Scientist: The target is a putative thioesterase from a viral metagenome, and the binder is a 63-residue miniprotein. The sequences come first.

Target: MADVVKIILSDYKPEAQYLKSAAMGALGLIGHFQVDTSVHLKTPLEHITKTETGICVNQLERVLVAELLESGYVAEWGELNFIKWNPSKLGDEGLVIVHEDITFKAPINPGMEFEGRMWMAEERRSRNGNYHIKIGYSFFHDAHHGSLRICFIPSMAERVDIEELQWRN

Starting binder: DLESAVRSAIDQAKRASSDDEFLDYKVFTRETDDGGLLVFVAVKFFDKKTGDIFVKINMFLER

Modelled complex:
């Protein structure tokens, strides 16, 4: 887990590395986060914004997918197995967020440590052949919670041999 | 216990997709570094309205 988190975070600027650690729990993947400030604002707010939450979601999502593939889970359709070998480029390799539903029920303060939980809720092969993954999430006891739908678009993805990429090395 | 947790995950998926036809289920497991067991329960359905096949997934740590 620690090695996967380090690899995922290497793709983010230091000031945007909000995920501090992750572990698999009984109710899904648990991430520990801290957001010191909104790096896109000159004048800080007294709460984190949807931008920071979105980055937290993205970082935890990448860890979740990497752990699924590492565990030997093969999606029913088989097409996700090559993503296991390139976790740092997951969003650039034909996995596209096509829907997000998020609720901001309560504020999360800058600088506080908080937990996020994330789980795979559904996978589906649509009639047009695209592969869809639905992921649910909850941060700071549902303070920010929702779901993502990710579409795998094979024509946008670089196909790589799993043995050719050793992302855990 | 693992059998009980798996059955609960299957029942939860069936309740959440009561309008869809249950087809099958599959369980995957992996040992964690601390001796726990990571469990995936995939439950497969047919969506009669769209003709799609989809899978509900429940993932949890069992000790």
């Amino acid at each position: 887990m620690a090695d996967v988190v380090k690899i995922i975070l290497s793709d983010y600027k230091p000031e945007a590395q909000y995920l501090k650690s992750a572990a698999m729990g009984a109710l899904g993947l648990i991430g520990h986060f801290q957001v010191d400030t909104s790096v896109h604002l000159k004048t800080p707010l007294e709460h984190i914004t949807k931008t920071e939450t979105g980055i937290c979601v993205n970082q935890l999502e990448r860890v979740l997918v990497a752990e699924l593939l590492e565990s030997g889970y093969v999606a029913e359709w088989g097409e996700l197995n090559f993503i296991k070998w390139n976790p740092s480029k997951l969003g650039d390799e034909g996995l596209v967020i096509v829907h997000e539903d998020i609720t901001f029920k309560a504020p999360i303060n800058p600088g506080m440590e908080f937990e996020g939980r994330m789980w795979m809720a559904e996978e589906r092969r649509s009639r047009n052949g695209n592969y869809h993954i639905k992921i649910g999430y909850s941060f700071f006891h549902d303070a920010h919670h929702g779901s993502l739908r990710i579409c795998f678009i094979p024509s946008m993805a670089e196909r790589v041999d799993i043995e050719e990429l050793q992302w855990r090395n | 216990d693992l059998e009980s947790a798996v059955r609960s995950a299957i029942d939860q998926a069936k309740r959440a997709s009561s309008d869809d036809e249950f087809l099958d289920y599959k369980v995957f497991t992996r040992e964690t570094d601390d001796g726990g067991l990571l469990v995936f329960v995939a439950v497969k359905f047919f969506d009669k309205k769209t003709g799609d096949i989809f899978v509900k997934i429940n993932m949890f740590l069992e000790r």

Colleague: Structures and effects alike come from a structural model here; they are likely, but nobody has verified them by experiment.

Scientist: The first variant carries Lys56Pro, in the binder's third strand. What does Lys56 touch in the parent?

Colleague: Nothing that can be named, because the model doesn't settle on how the starting binder sits against the target. The predicted effect of the mutation is negative, so the parent stays as it is. The variant has no dependable placement either, so contacts can't explain the result. One possible reason is that proline has no backbone N-H to offer, which tends to disturb a strand.

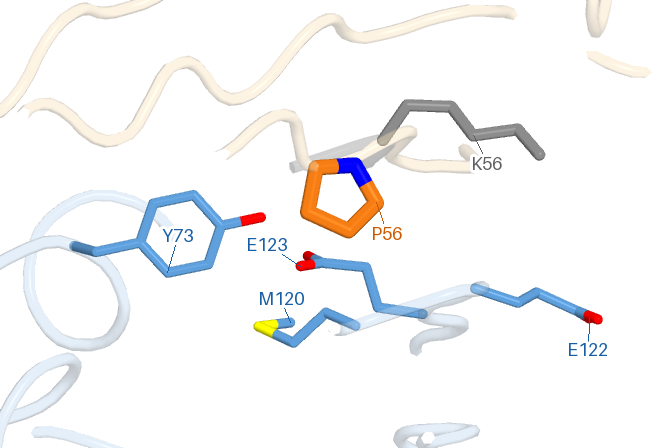
Lys56Pro, with the old binder laid onto the new pose: old side chain in gray, new one in orange, and the target's Tyr73, Met120, Glu122 and Glu123 in blue. Each close-up shows one of several predicted models, with close polar atoms joined by dashes; the text counts only contacts that most of the models share.

Scientist: Next, two mutations together: Asp47Ile in the second strand and Phe60His in the third. The parent's contacts are still undefined, I take it?

Colleague: They are. This variant is predicted to bind more weakly than the parent, and it isn't carried forward. It has no trustworthy pose, so the contacts give no reason, and nothing separates the two mutations. Asp47Ile swaps a charge for a greasy side chain, while Phe60His swaps a greasy ring for a more polar one; either could matter.

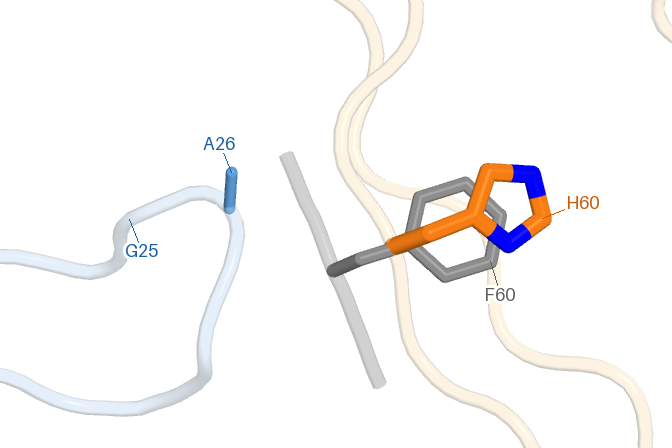
Phe60His, shown with the target's Gly25 and Ala26.

Scientist: Then Phe54Asp, in the middle of the third strand. The old residue is a large aromatic, again with no contacts we can assign.

Colleague: It comes out behind in the prediction, and the parent is kept. Once more there is no reliable pose to read. The likely problem is the loss of a big aromatic side chain in favor of a small charged one, but that is inferred from chemistry alone.

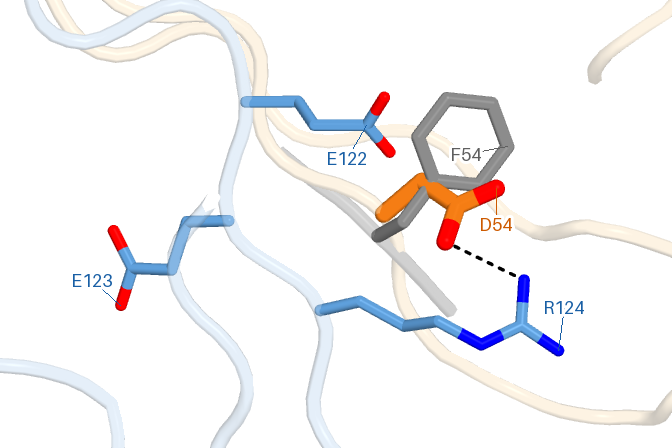
Phe54Asp, shown with the target's Glu122, Glu123 and Arg124.

Scientist: Now three mutations at once, all in the third strand: Asp52Glu, Ile53Glu and Val55Ser. The old residues have no defined contacts.

Colleague: The predicted effect is positive, and this variant becomes the parent. The binder now has a defined place on the target. Glu52 lies against the target's Arg124 and Ser126, forms a salt bridge with Arg124, and its side chain hydrogen-bonds to the backbone of Arg127. Glu53 only grazes Arg124 and Arg125. Ser55 pairs with Glu123, backbone to backbone. Negative charge facing an arginine-rich stretch probably helps, but the three arrive together, so none can be given the credit.

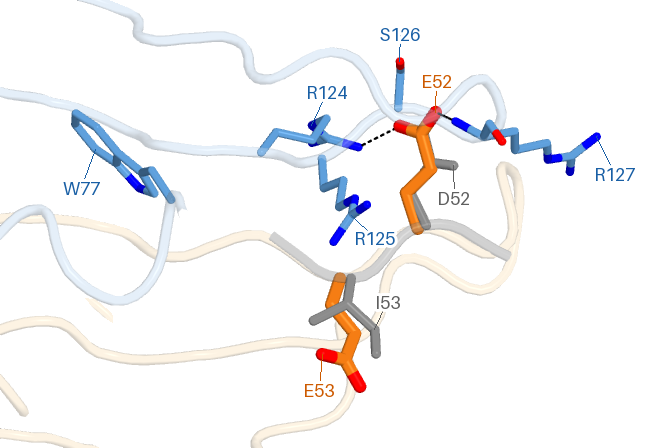
Asp52Glu and Ile53Glu, shown with the target's Trp77, Arg124, Arg125, Ser126 and Arg127.

Scientist: With that parent, Phe28Gly and Ser55Ile are made together. What is at stake?

Colleague: Phe28, in the first strand, covers the target's Ser71, Gly72 and Tyr73. Ser55 has its backbone pairing with Glu123. The double variant is computed to be unfavorable, so both residues stay. Its pose is no longer dependable. Glycine has no side chain to cover Tyr73, which may be part of the reason, but Ser55Ile can't be cleared of blame.

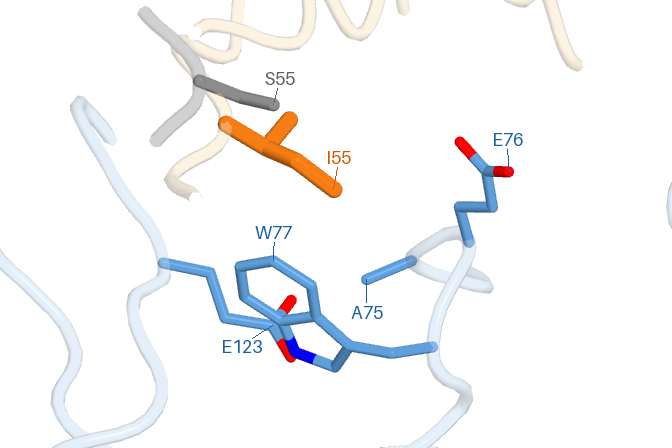
Ser55Ile, shown with the target's Ala75, Glu76, Trp77 and Glu123.

Scientist: Glu53Asp and Phe60Asp come next, both in the third strand. Glu53 has only slight contact with Arg124 and Arg125, and Phe60 rests on the target's Ala26.

Colleague: The predicted effect is close to neutral, and the parent is retained. Asp53 has the same faint contact with the two arginines, and Asp60 is left with only a light touch on Ala26. Presumably neither side chain has much contact to lose, so the changes in size and polarity cost little.

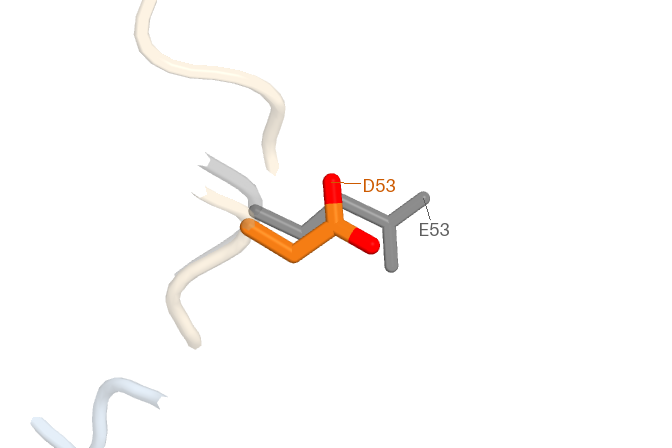
Glu53Asp, where no target residue is close enough to be drawn.

Scientist: Back to position 54, with Phe54Tyr. In the parent, Phe54 packs against the target's Glu122 and Arg124.

Colleague: There is essentially no predicted change, and Phe54 stays in the parent. Tyr54 lies against the same two residues. That makes sense if the large aromatic ring is what counts here, since tyrosine keeps it and adds only a hydroxyl.

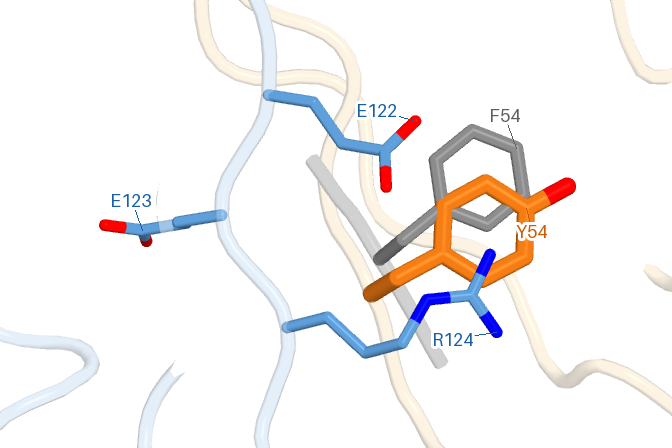
Phe54Tyr, shown with the target's Glu122, Glu123 and Arg124.

Scientist: What about Glu52Arg with Phe60Tyr? Glu52 has the salt bridge to Arg124, the contact with Ser126 and the side-chain hydrogen bond to Arg127's backbone. Phe60 sits on Ala26.

Colleague: This one is predicted to bind much more weakly, and it is dropped. The defined pose is gone, and every one of those contacts with it. Arg52 would put positive charge beside the target's Arg124, so repulsion is a reasonable suspicion. The contribution of Phe60Tyr remains unknown.

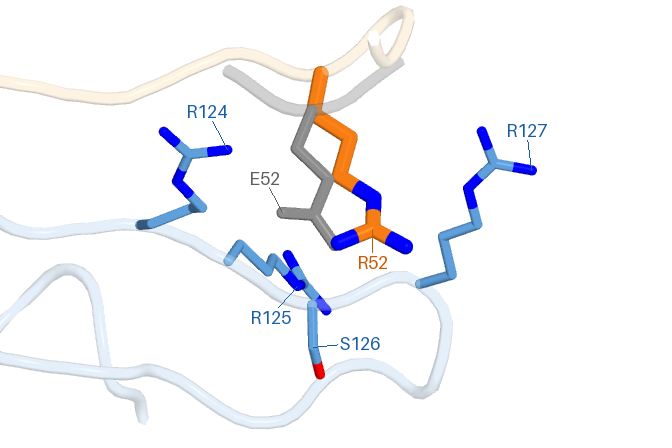
Glu52Arg, shown with the target's Arg124, Arg125, Ser126 and Arg127.

Scientist: Thr50Trp and Phe54His are the next pair. Thr50 is in the loop before the third strand, and Phe54 still lies on Glu122 and Arg124.

Colleague: Thr50 also hydrogen-bonds to Arg127 through its own backbone. The pair falls far behind in the prediction, so the parent stands. Neither new residue has a contact that can be trusted. Histidine's ring is smaller and more polar than phenylalanine's, which may suit this spot less well, but the bulky tryptophan could equally be at fault.

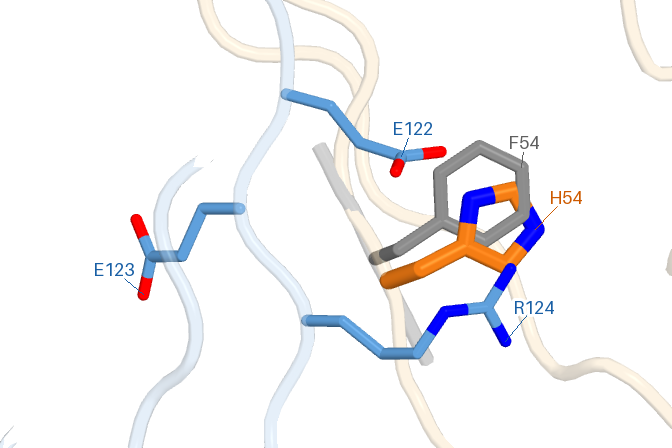
Phe54His, shown with the target's Glu122, Glu123 and Arg124.

Scientist: A single mutation now, Arg30Ala, in the first strand. Arg30 packs against the target's Ser71.

Colleague: It is computed to be favorable, and Ala30 enters the parent. The alanine lies on Ser71 just as the arginine does, so the listed contact doesn't account for the gain. Perhaps a small side chain simply fits better against small Ser71.

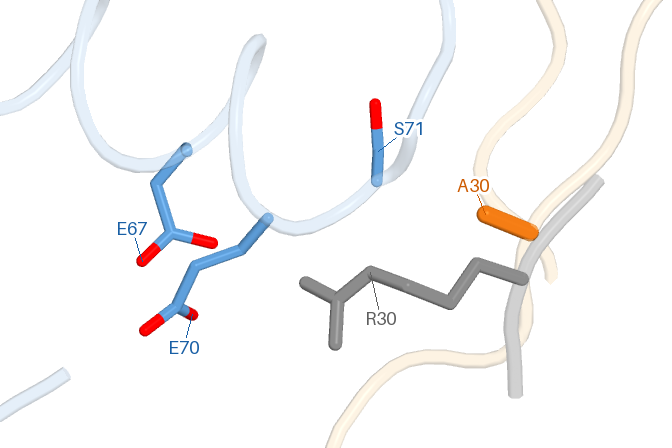
Arg30Ala, shown with the target's Glu67, Glu70 and Ser71.

Scientist: And Phe40Gln, in the second strand? Phe40 covers the target's Leu68 and Tyr73.

Colleague: The predicted effect is strongly negative, and Phe40 is kept. Gln40 stays against Tyr73 and its side chain hydrogen-bonds to that residue's backbone, but the contact with Leu68 disappears. There are losses nearby too: the binder's Lys26 gives up its salt bridge with the target's Glu76, and Phe28 its contact with Gly72. A polar amide is probably a poor replacement for an aromatic ring beside greasy Leu68.

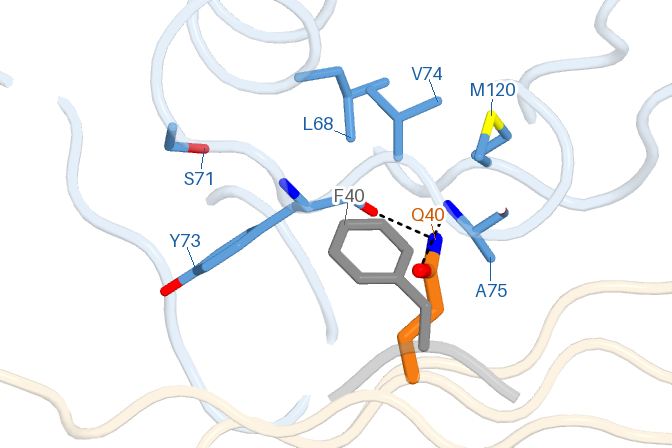
Phe40Gln, shown with the target's Leu68, Ser71, Tyr73, Val74, Ala75 and Met120.

Scientist: Lys26Arg swaps one positive charge for another in the first strand. Lys26 has that salt bridge with Glu76.

Colleague: The variant comes out ahead in the prediction, and Arg26 is carried forward. The arginine pairs with a different acid, the target's Glu123, and it also packs against Tyr73 and hydrogen-bonds to it. Arginine's broad, flat charged group can serve an acid and an aromatic ring together, which likely explains the advantage over lysine.

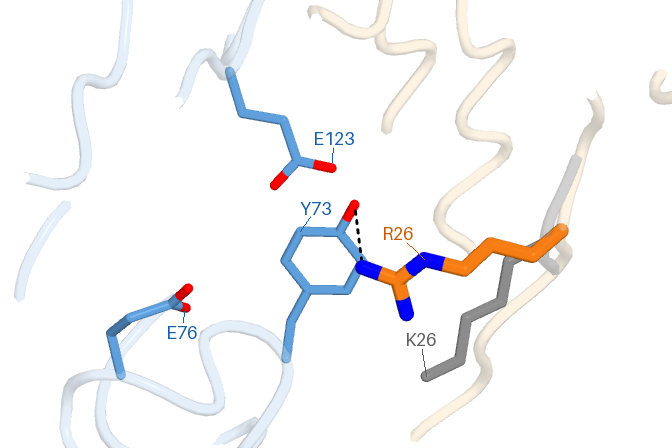
Lys26Arg, shown with the target's Tyr73, Glu76 and Glu123.

Scientist: Then Arg26Ala together with Asp47Arg. Arg26 has the contacts you just listed. And Asp47, in the second strand?

Colleague: Asp47 forms a salt bridge with the target's Arg124. The double variant is predicted to bind far more weakly, so the parent is unchanged. No dependable pose survives. Each mutation removes a pairing of opposite charges, and Asp47Arg sets positive against positive, a plausible cause. How the loss divides between them can't be said.

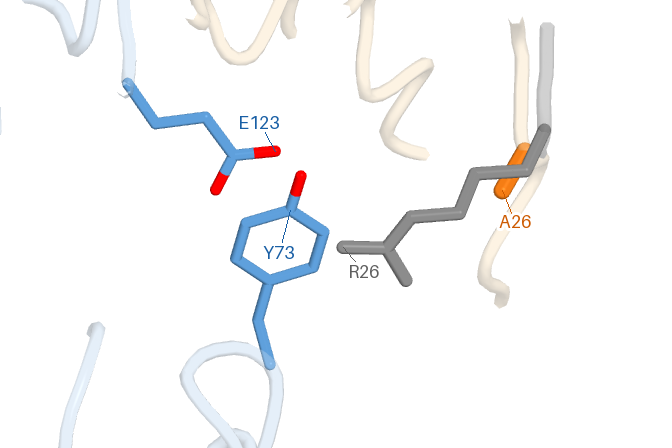
Arg26Ala, with the variant laid onto the earlier design's pose, shown with the target's Tyr73 and Glu123.

Scientist: Position 30 again, with Ala30Lys. The alanine lies on Ser71.

Colleague: It is computed to be highly unfavorable, and Ala30 remains. Lys30 still reaches Ser71, but the neighboring Arg26 loses both its hydrogen bond to Tyr73 and its packing there. A long, charged side chain probably crowds this spot, in keeping with the gain from Arg30Ala.

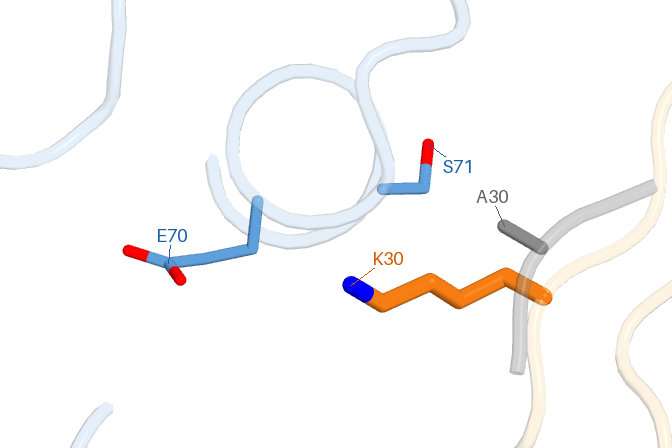
Ala30Lys, shown with the target's Glu70 and Ser71.

Scientist: Thr32Arg and Glu53Gln are next. Thr32, in the first strand, has no lasting contact with the target, and Glu53 only skims Arg124 and Arg125.

Colleague: The predicted effect is positive, and both mutations join the parent. Arg32 packs on the target's Met24 and forms a salt bridge with Glu67. Gln53 pairs with Arg125, backbone to backbone. The new opposite-charge pairing at Glu67 is the more obvious reason, but the mutations aren't separated, so Gln53 may share in the gain.

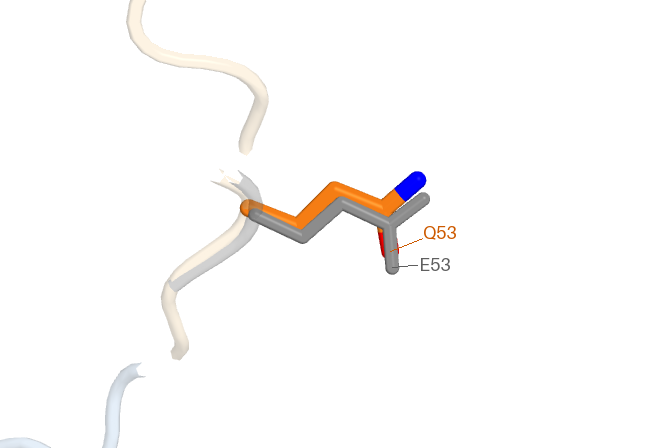
Glu53Gln, where no target residue is close enough to be drawn.

Scientist: And Phe54Leu with Phe60Pro, both in the third strand? Phe54 packs on Glu122 and Arg124, while Phe60 just brushes Ala26.

Colleague: That pair lands far behind the parent in the prediction and is not adopted. The pose is lost. Leucine is greasy but lacks the aromatic ring, which may be why it can't stand in for Phe54. Proline in a strand is an equally good suspect.

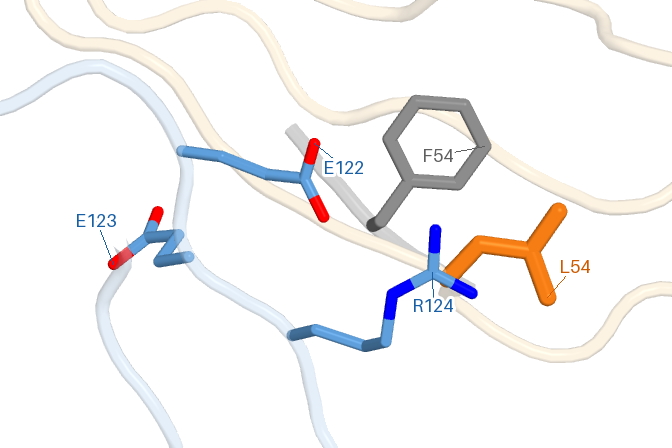
Phe54Leu, with the variant laid onto the earlier design's pose, shown with the target's Glu122, Glu123 and Arg124.

Scientist: So which design is the overall best?

Colleague: The parent that carries Lys26Arg, Arg30Ala, Thr32Arg, Asp52Glu, Ile53Gln and Val55Ser. It is predicted to bind far better than the starting binder, and its modelled pose is a confident one.

Final binder: DLESAVRSAIDQAKRASSDDEFLDYRVFTAERDDGGLLVFVAVKFFDKKTGEQFSKINMFLER

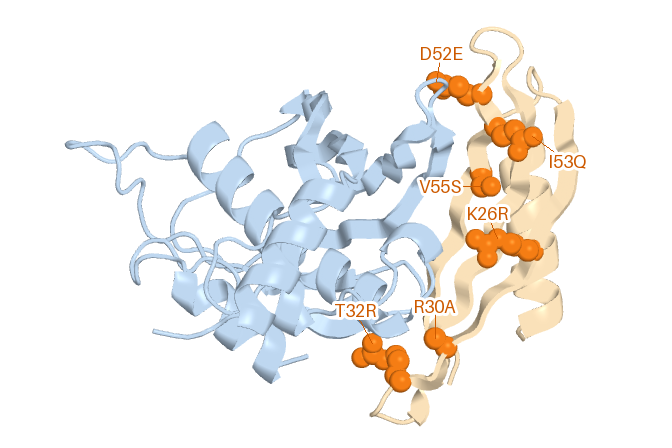
The whole final complex, with the target in pale blue, the binder in pale orange, and the side chains that differ from the start as orange spheres.

Scientist: What does this target want from a binder, then?

Colleague: The predictions favor three strands with charges matched to the target's. On the first, position 26 wants arginine, for Glu123 and Tyr73. Position 30 wants something small beside Ser71, as both mutations there suggest. Arginine at 32 looks useful near Glu67, though it is tested only alongside Gln53.

Scientist: And the arginines on the target's side?

Colleague: They call for acids: Glu52 and Asp47 both pair with Arg124. Arginine at either position appears only in heavily losing pairs, so positive charge there is best avoided, with some doubt about its exact cost. Lys56, in turn, pairs with the target's Glu122.

Scientist: Where do greasy side chains belong?

Colleague: Phe40 belongs over Leu68, Ser71 and Tyr73, and glutamine is a poor substitute. Phe28 covers Gly72 and Tyr73; its removal is tested only in a pair. Position 54 wants a large aromatic: phenylalanine and tyrosine are predicted to be equivalent, while aspartate, histidine and leucine all sit in losing variants, the last two with partners. Leu38, Ile57, Met59 and Leu61 add greasy contacts, notably around Met24, but no mutation tests them.

Scientist: Which positions are forgiving?

Colleague: Position 53 accepts glutamate, aspartate or glutamine, probably because it meets the target mainly through its backbone. Position 60 tolerates aspartate in one pair, but histidine, tyrosine and proline there all come in losing pairs, so its freedom is uncertain. Thr50 and Ser55 also hydrogen-bond through their backbones, so the strand's shape matters as well as its side chains. Proline within the third strand is a risk to avoid.